The binder, an antibody Fv, covers a largely helical surface of a DUF86 domain-containing protein from Lactobacillales. Aromatic and aliphatic side chains lie along the helices, bordered by charged residues and an asparagine-rich loop.

Target sequence: MRSQSLETDIAYLKDMVLYLDKAVAVLDKARRYNLPLDDDMVVDSIAMNLGQVGEQLSLGKLSEEVKQKYSDRINWVQIKGFRNFIYHNYSNLNFKIVEGILKESVPKTKESLYSIIRELEGEL

Starting design: VH: QVQLVQSGAEVKKPGASVKVSCKAFGYTFTDSVIHWVRQAPGQGLEWVGWIVVVFDLTNYAQKFQGRVTMTRDTSISTAYMELSRLRSDDTAVYYCARYNGRTNSLDIWGQGTMVTVSS VL: DIQMTQSPSSVSASVGDRVTIACRASESVKNLLNWYQQRPGKAPQLLIYAASKLKSGVPSRFSGSGSGTDFTLTINSLQPEDFATYYCQQDYGDPVTFGGGTKLEIK

The two are predicted to dock like this:
Amino acid sequence: MRSQSLETDIAYLKDMVLYLDKAVAVLDKARRYNLPLDDDMVVDSIAMNLGQVGEQLSLGKLSEEVKQKYSDRINWVQIKGFRNFIYHNYSNLNFKIVEGILKESVPKTKESLYSIIRELEGEL
Amino acid sequence: QVQLVQSGAEVKKPGASVKVSCKAFGYTFTDSVIHWVRQAPGQGLEWVGWIVVVFDLTNYAQKFQGRVTMTRDTSISTAYMELSRLRSDDTAVYYCARYNGRTNSLDIWGQGTMVTVSS
Amino acid sequence: DIQMTQSPSSVSASVGDRVTIACRASESVKNLLNWYQQRPGKAPQLLIYAASKLKSGVPSRFSGSGSGTDFTLTINSLQPEDFATYYCQQDYGDPVTFGGGTKLEIK
Repeated sequence: MRSQSLETDIAYLKDMVLYLDKAVAVLDKARRYNLPLDDDMVVDSIAMNLGQVGEQLSLGKLSEEVKQKYSDRINWVQIKGFRNFIYHNYSNLNFKIVEGILKESVPKTKESLYSIIRELEGEL
Repeated sequence: QVQLVQSGAEVKKPGASVKVSCKAFGYTFTDSVIHWVRQAPGQGLEWVGWIVVVFDLTNYAQKFQGRVTMTRDTSISTAYMELSRLRSDDTAVYYCARYNGRTNSLDIWGQGTMVTVSS
Repeated sequence: DIQMTQSPSSVSASVGDRVTIACRASESVKNLLNWYQQRPGKAPQLLIYAASKLKSGVPSRFSGSGSGTDFTLTINSLQPEDFATYYCQQDYGDPVTFGGGTKLEIK
């Protein structure tokens, strides 16, 4: 009854984690080089990577079966919010908000994604 | 029509807490940041803090840190501000306002909630 | 914190007059400066954002100018409904801060 392989769904979930890690790495790099953290290029790079996390929920990517199965364990609306919120607020995104997302929301989201990935890998 | 509707006036004694609600209509509540701003009688506007709705992320003015808590319930499109250990100089009208990230401004304001703290 | 200083604190004027209100930031806020109108007993309303851009529906007699630290709100040909208190607000720094307000009274 699966329309898509478990391995393919695991790959999309791992891509979400990869883009979360890339967003954090932009912030870490900016600090290392003493770049202004509110620099437009820094904020835009973070936003682009956070947007890619939400793109893995697009039609034809992560299966509806996985989304439905784990709807009580992870807030898929919040995952979409990485793209939707940033897109709607992009024109001059306040860095204090970006920092809050990276420090508070990203670690919680990664923890949930890893838990789901481990369960799905156990079904192989 | 886009609007924010706040809860009614409150009278409190010193040391109590108050929780003000702010219900959003006519737009996608989860896409927004809500600011809270207060105004003591005859005084100017004072920023209290903001909440990023979808992420439940908050930032408070230093003078309110430890006394204010901002929350929301996305199922009813409502933001809340709770202020504890009230004192007489907390008497003010408390406003919620929607932050518009495309204009970087507070483009929609609630009607205000008068909180009176007196013994 | 970025201090926002408005002047004058009050001004008396007649219908038809031109009024200018100044706002100065203690450090640059670029163009992230907003103006609000508050009529007696009412919530503030956005007039101008990004220093000079009028919110939709705001009459063209309102204009804003400036960048960096020095900003001006101008009201041309005052109308009876313009007698209110005006606040500037910066959105560049943390925390958000407001000017002390300018009360515009009928002469």

Every structure here, and every verdict on whether binding rises, falls or holds, is computed rather than measured. Binder residues carry HC or LC for the heavy or light chain, and residues without a prefix belong to the target. Numbering is sequential along each chain and follows no antibody scheme. The incumbent is the best design so far.

## Round 1: HC F55N

HC Phe55, in CDR-H2, rests against target Gln78, Gly81, Phe82, Phe85 and Ile101. For the HC F55N variant, predicted binding is far worse. The model cannot place it reliably, so its contacts are unknown. A small polar amide probably cannot replace a phenyl ring in this mostly nonpolar hollow. The starting design remains the incumbent.

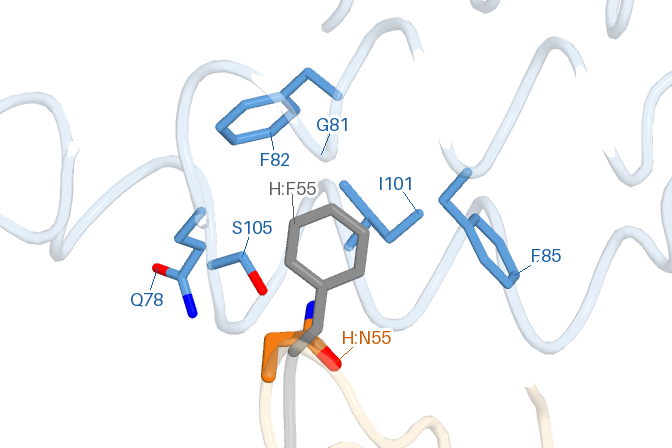
HC F55N is laid onto the earlier pose, with the old side chain gray, the new one orange, and target Gln78, Gly81, Phe82, Phe85, Ile101 and Ser105 blue. Here and below, any dashes link polar atoms that lie close in one sampled model; the discussion ignores those that don't recur across predictions.

## Round 2: LC D94N

LC Asp94, in CDR-L3, lies against target Lys96 and forms a salt bridge with it. When LC D94N is introduced, predicted binding improves. The similarly sized asparagine keeps the packing but gives up the charge pair, so the contacts alone do not explain the gain. One possibility is that a neutral amide sheds water more cheaply than a carboxylate. The substitution is carried forward.

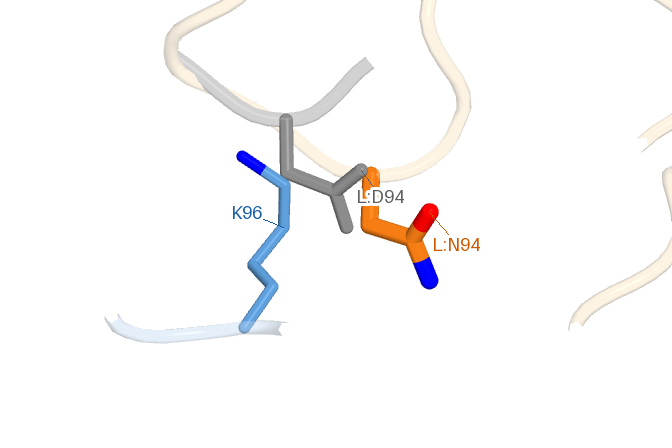
LC D94N is shown beside target Lys96.

## Round 3: HC F55Y/LC Y92M

HC F55Y adds a hydroxyl to the ring seated by target Phe82, Phe85 and Ile101, while LC Y92M replaces a CDR-L3 tyrosine that grazes Asp38. Adding the pair is expected to make binding far weaker, and no dependable pose emerges. Burying a hydroxyl among nonpolar groups could be costly, but the light-chain substitution may also contribute. Neither is kept.

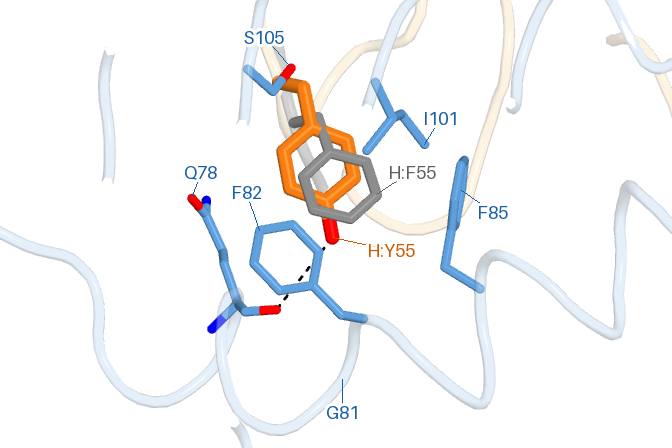
HC F55Y appears among target Gln78, Gly81, Phe82, Phe85, Ile101 and Ser105.

## Round 4: LC G93E

LC Gly93, in CDR-L3, makes a backbone hydrogen bond to target Lys96. For the LC G93E variant, modelled binding is far worse, and the placement is too uncertain to read contacts from. Glycine fits tight spaces and adopts backbone angles that other residues resist, and this loop may need either property. The incumbent stands.

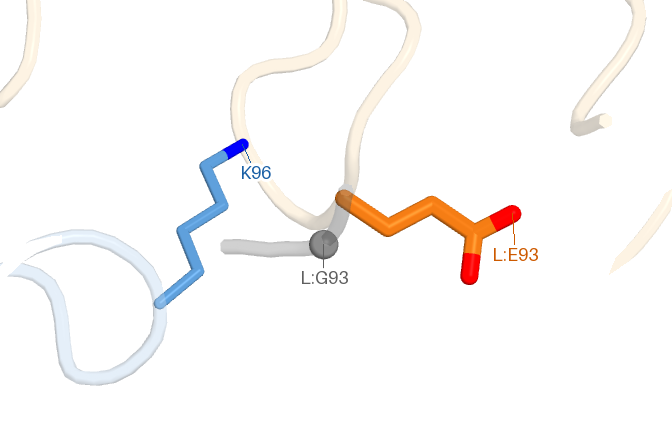
LC G93E is drawn with target Lys96.

## Round 5: HC D31G/Y99F

In the incumbent, HC Asp31 of CDR-H1 leans on target His88, and HC Tyr99 of CDR-H3 just reaches Asn94. When HC D31G/Y99F is introduced, computed binding declines sharply.

HC Gly31 only skims Phe85 and Asn89, and HC Phe99 has no lasting contact. Elsewhere, HC Val54 loses its packing against Val77 and Gly81, and HC Gly101 loses its backbone hydrogen bond to Asn89. The pair seems to unsettle neighbouring loops, though neither substitution can be singled out. Both are dropped.

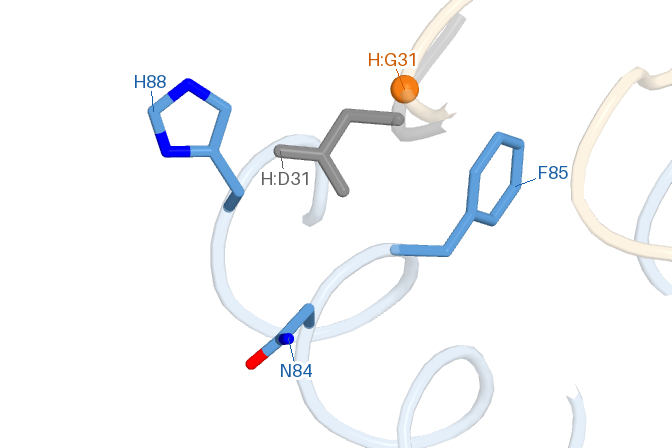
HC D31G is shown near target Asn84, Phe85 and His88.

## Round 6: LC G93W

LC G93W puts an indole on the CDR-L3 residue whose backbone bonds to target Lys96. Adding it is predicted to make binding far weaker. The hydrogen bond disappears, and the tryptophan merely brushes Lys96. With both an acidic and an aromatic replacement faring badly, the likely constraint is space or backbone shape. LC Gly93 stays.

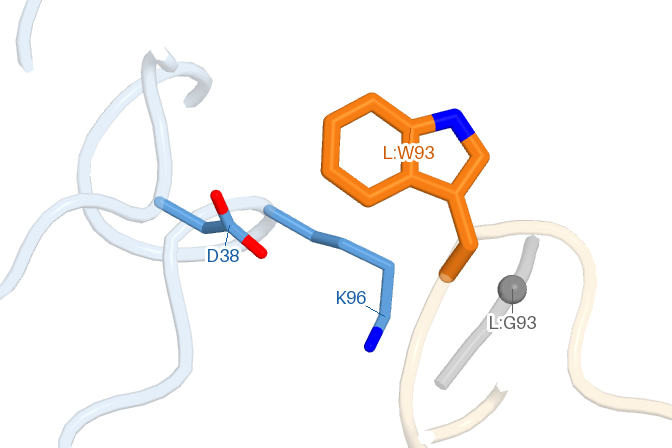
LC G93W appears with target Asp38 and Lys96.

## Round 7: HC T30I/I34V

Both positions lie in CDR-H1, where HC Thr30 lightly touches target Val77 and HC Ile34 has no consistent target contact. For the HC T30I/I34V variant, predicted binding is better. HC Ile30 now packs against Val77, a natural match of aliphatic side chains, while HC Val34 remains out of steady contact. The new packing is a plausible cause, but an indirect effect of HC Val34 on the loop cannot be excluded. Both substitutions join the incumbent.

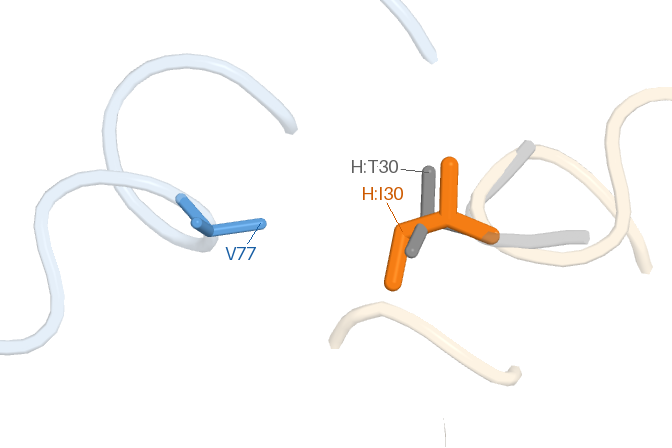
HC T30I is shown next to target Val77.

## Round 8: HC N104Y

HC Asn104, in CDR-H3, sits against target Asn92 and hydrogen-bonds to its backbone. When HC N104Y enters the incumbent, modelled binding declines. Tyrosine retains both interactions, so the contacts leave the loss unexplained. A bulky ring may simply be harder to accommodate beside this polar loop. The substitution is set aside.

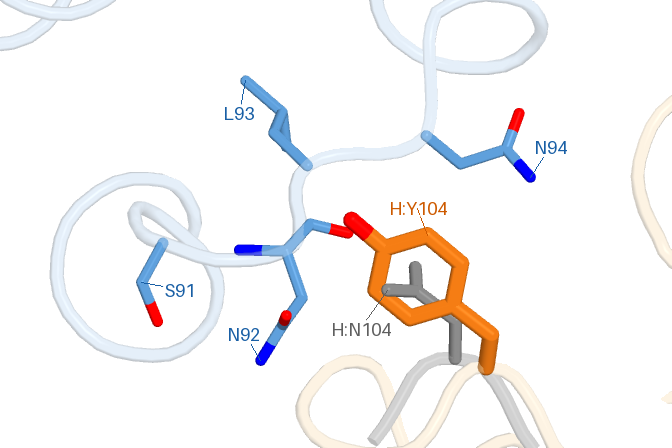
HC N104Y is drawn beside target Ser91, Asn92, Leu93 and Asn94.

## Round 9: HC V52K

HC Val52, in CDR-H2, presses on the ring of target Phe85. Adding HC V52K should, by prediction, make binding far weaker. No trustworthy pose is found. Lysine is longer than valine as well as charged, and probably fits poorly in a snug nonpolar site. The incumbent is unchanged.

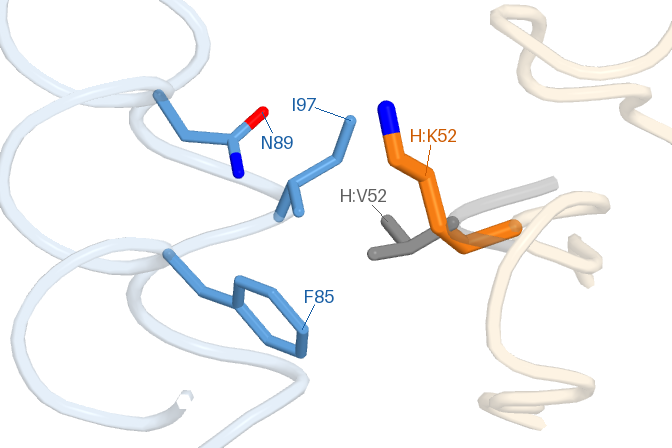
HC V52K appears with target Phe85, Asn89 and Ile97.

## Round 10: HC V52I

HC V52I extends the same valine, in contact with target Phe85, by a single carbon. For this variant, computed binding is far worse. Isoleucine still meets Phe85 and also reaches Ile97, so no lost contact accounts for the result. The site may be so closely fitted that even a little extra bulk strains its surroundings. HC Val52 is retained.

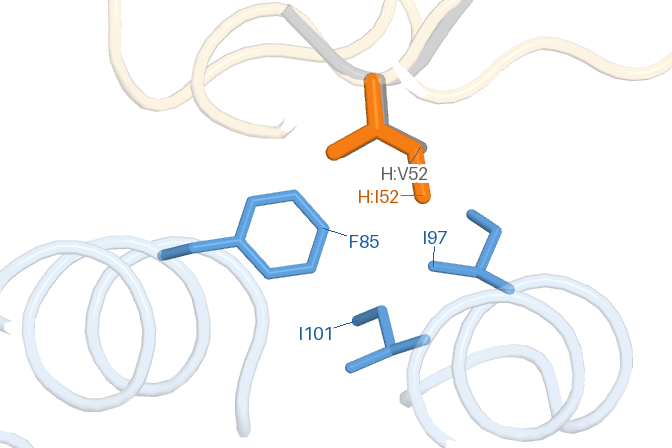
HC V52I is shown among target Phe85, Ile97 and Ile101.

## Round 11: HC N104Q/LC K53N

HC N104Q lengthens the amide bonded to the backbone of target Asn92, and LC K53N alters a CDR-L2 residue with no persistent target contact. When both are introduced, predicted binding declines. HC Gln104 stays against Asn92 but lacks the hydrogen bond, while LC Asn53 gains no contact. The missing bond may matter, although the two substitutions are not separated here. Neither is carried forward.

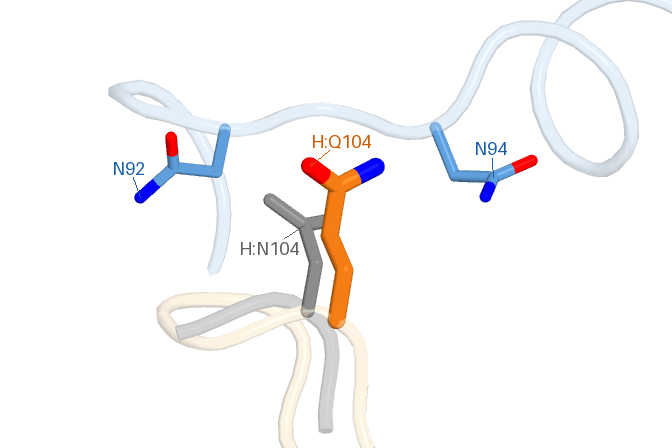
HC N104Q is drawn with target Asn92 and Asn94.

## Round 12: HC G101Q/HC N104Q/LC K53N

The previous pair returns with HC G101Q, at a CDR-H3 glycine whose backbone hydrogen-bonds to target Asn89. Adding all three is expected to leave binding about the same.

HC Gln101 trades that bond for packing against Phe85 and Asn89. HC Gln104 holds Asn92 with the hydrogen bond intact, and LC Asn53 still has no steady partner. Since only HC G101Q distinguishes this variant from round 11, it appears to offset the pair's cost, perhaps by filling space beside Phe85. The incumbent nevertheless stays.

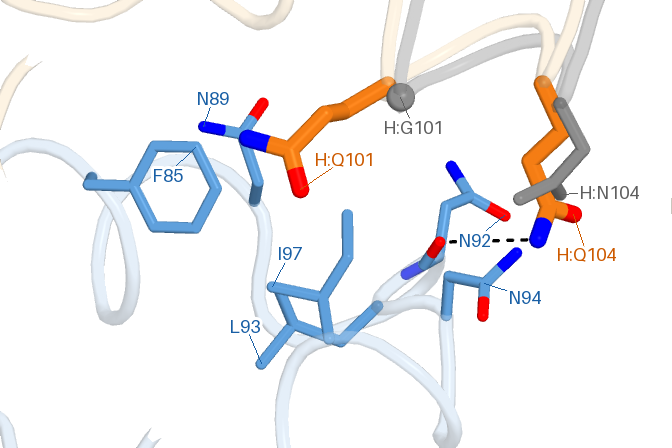
HC G101Q/N104Q is shown with target Phe85, Asn89, Asn92, Leu93, Asn94 and Ile97.

## Round 13: HC D31N/HC Y99L/LC N94K

In the current incumbent, HC Asp31 grazes target Asn84, Phe85, His88 and Asn89, HC Tyr99 brushes Asn92, Asn94 and Ile97, and LC Asn94 lies against Lys96. When HC D31N/HC Y99L/LC N94K is introduced, modelled binding roughly holds steady.

HC Asn31 keeps the same faint contacts, HC Leu99 skims only Ile97, and LC Lys94 still packs against Lys96 despite the like charge. Hydrogen bonds from HC Asn104 to the Asn92 backbone and from LC Tyr92 to Asp38 are lost. Either they contribute little or gains and losses cancel. None of the substitutions is adopted.

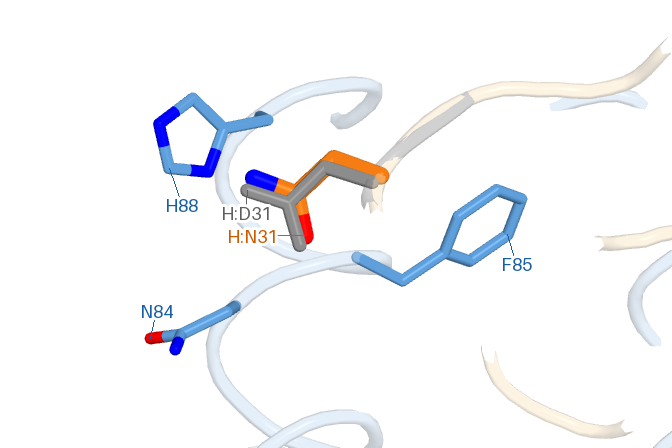
HC D31N appears near target Asn84, Phe85 and His88.

## Round 14: HC V52L/V54M/F55V

All three CDR-H2 residues touch target Phe85. HC Val54 also meets Val77 and Gly81 and makes a backbone hydrogen bond to Gln78, while HC Phe55 spans Gln78, Gly81, Phe82 and Ile101. Adding HC V52L/V54M/F55V is predicted to make binding far weaker.

The binder shifts on the target. HC Leu52 meets Phe85 and Ile101, HC Met54 meets Asn84 and Phe85, and HC Val55 takes over the bond to Gln78 while packing only against Gly81 and Phe82. HC Trp50 gains contact with Gly100 and HC Tyr99 bonds to Asn94, but HC Ile30, HC Val33 and HC Leu57 come away from Val77, Phe85 and Gly100, respectively. All the replacements are nonpolar, which suggests that this patch needs a particular shape as well as hydrophobicity. The set is discarded.

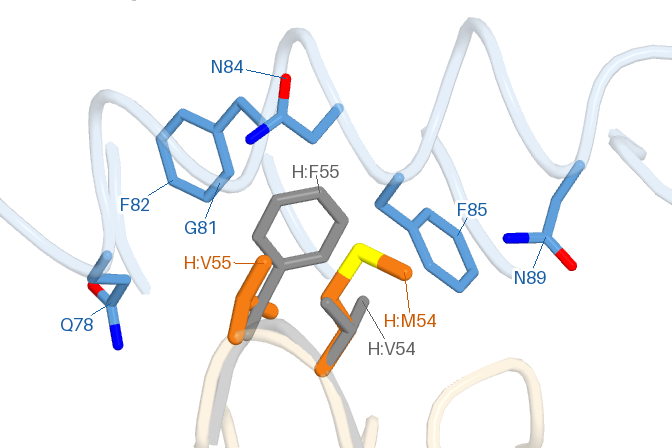
HC V54M/F55V is shown with the old binder laid onto the new pose, among target Gln78, Gly81, Phe82, Asn84, Phe85 and Asn89.

## Round 15: HC D31Y/HC N104L/LC D91Q

HC Asp31 has only glancing contacts around target Phe85, and HC Asn104 bonds to the Asn92 backbone. LC Asp91, in CDR-L3, hydrogen-bonds to target Asn94 through backbone and side chain, and forms a salt bridge with Lys96. For the HC D31Y/HC N104L/LC D91Q variant, computed binding is worse.

HC Tyr31 settles against Gly81, Asn84, Phe85 and His88, with hydrogen bonds to Asn84 and, through the backbone, Asn89. However, HC Leu104 touches Asn92 without bonding, and LC Gln91 keeps only its backbone bond to target Asn94. The polar losses plausibly outweigh the new packing, though individual effects are unresolved. The incumbent stands.

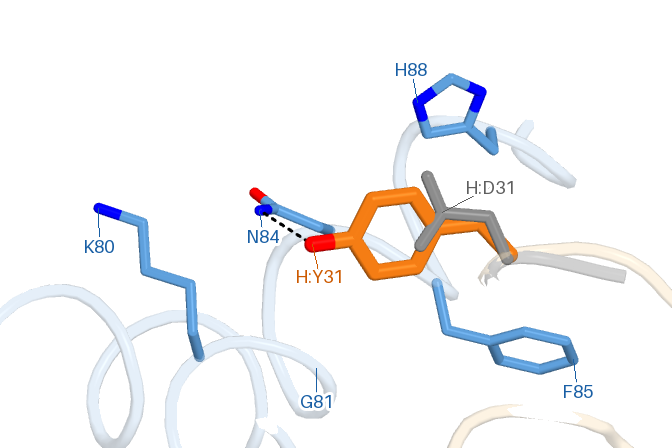
HC D31Y is drawn among target Lys80, Gly81, Asn84, Phe85 and His88.

## Round 16: HC T28N/W50Y/G101Q

HC Thr28 of CDR-H1 has no regular target contact, HC Trp50 of CDR-H2 rests on Ile97, and HC Gly101 makes its backbone bond to Asn89. When HC T28N/W50Y/G101Q is introduced, predicted binding improves.

HC Asn28 remains without a partner, HC Tyr50 covers both Lys96 and Ile97, and HC Gln101 again packs against Phe85 and Asn89. HC Phe55 now reaches Ile86 and LC Asp91 adds a backbone bond to Lys96, although HC Ile30 loses its packing against Val77. Rounds 11 and 12 suggest that HC G101Q contributes, but its share here is not isolated. All three are carried forward.

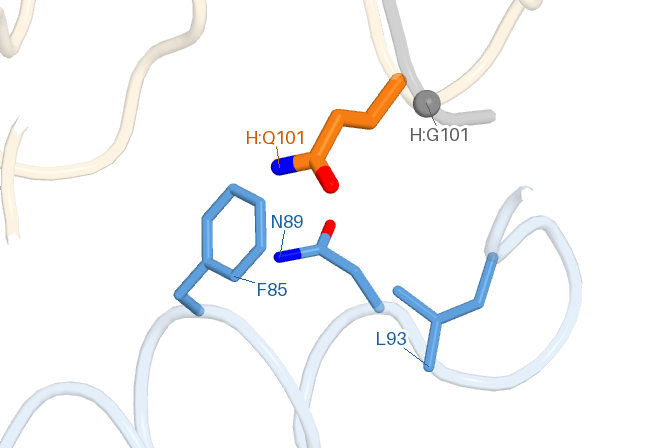
HC G101Q is shown with target Phe85, Asn89 and Leu93.

## The resulting design

The best design overall combines HC T28N/T30I/I34V/W50Y/G101Q with LC D94N. Its interface is modelled with confidence, and it is predicted to bind far better than the start.

Final design: VH: QVQLVQSGAEVKKPGASVKVSCKAFGYNFIDSVVHWVRQAPGQGLEWVGYIVVVFDLTNYAQKFQGRVTMTRDTSISTAYMELSRLRSDDTAVYYCARYNQRTNSLDIWGQGTMVTVSS VL: DIQMTQSPSSVSASVGDRVTIACRASESVKNLLNWYQQRPGKAPQLLIYAASKLKSGVPSRFSGSGSGTDFTLTINSLQPEDFATYYCQQDYGNPVTFGGGTKLEIK

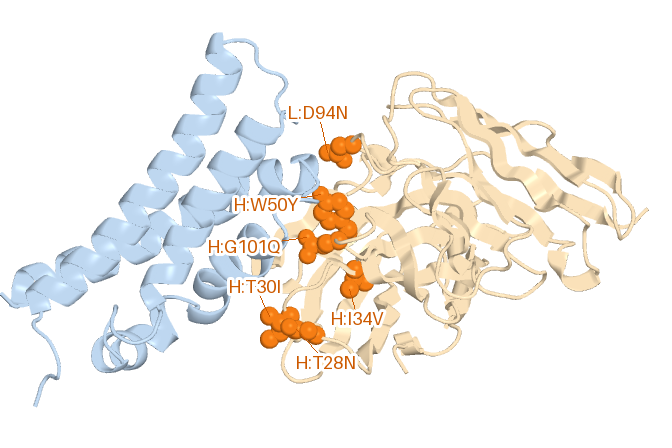
The whole final complex shows the target in pale blue and the binder in pale orange, with side chains that differ from the start as orange spheres.

## What the target wants

The predictions favor a closely fitted nonpolar surface around target Phe85. Phenylalanine at HC 55 fills the neighbouring hollow, compact valines at HC 33, 52 and 54 meet the ring, and HC Leu57 covers Gly100, Ile101 and Glu104. Glutamine at HC 101 appears to extend this packing usefully. Tyrosine at HC 50 and isoleucine at HC 30 are supported only as parts of combinations.

Along the polar edge, the favored arrangement has glycine at LC 93 and asparagine rather than aspartate at LC 94, both facing target Lys96. It also keeps LC Asp91 bonded to target Asn94 and Lys96, HC Asn104 on the Asn92 backbone, and LC Lys30 and LC Tyr92 paired with Asp38.

The predictions argue against a smaller or more polar residue at HC 55, added length at HC 52, a bulky ring at HC 104, and large side chains at LC 93. Extra contacts are a poor guide on their own, since variants that gain them can still be predicted to bind more weakly.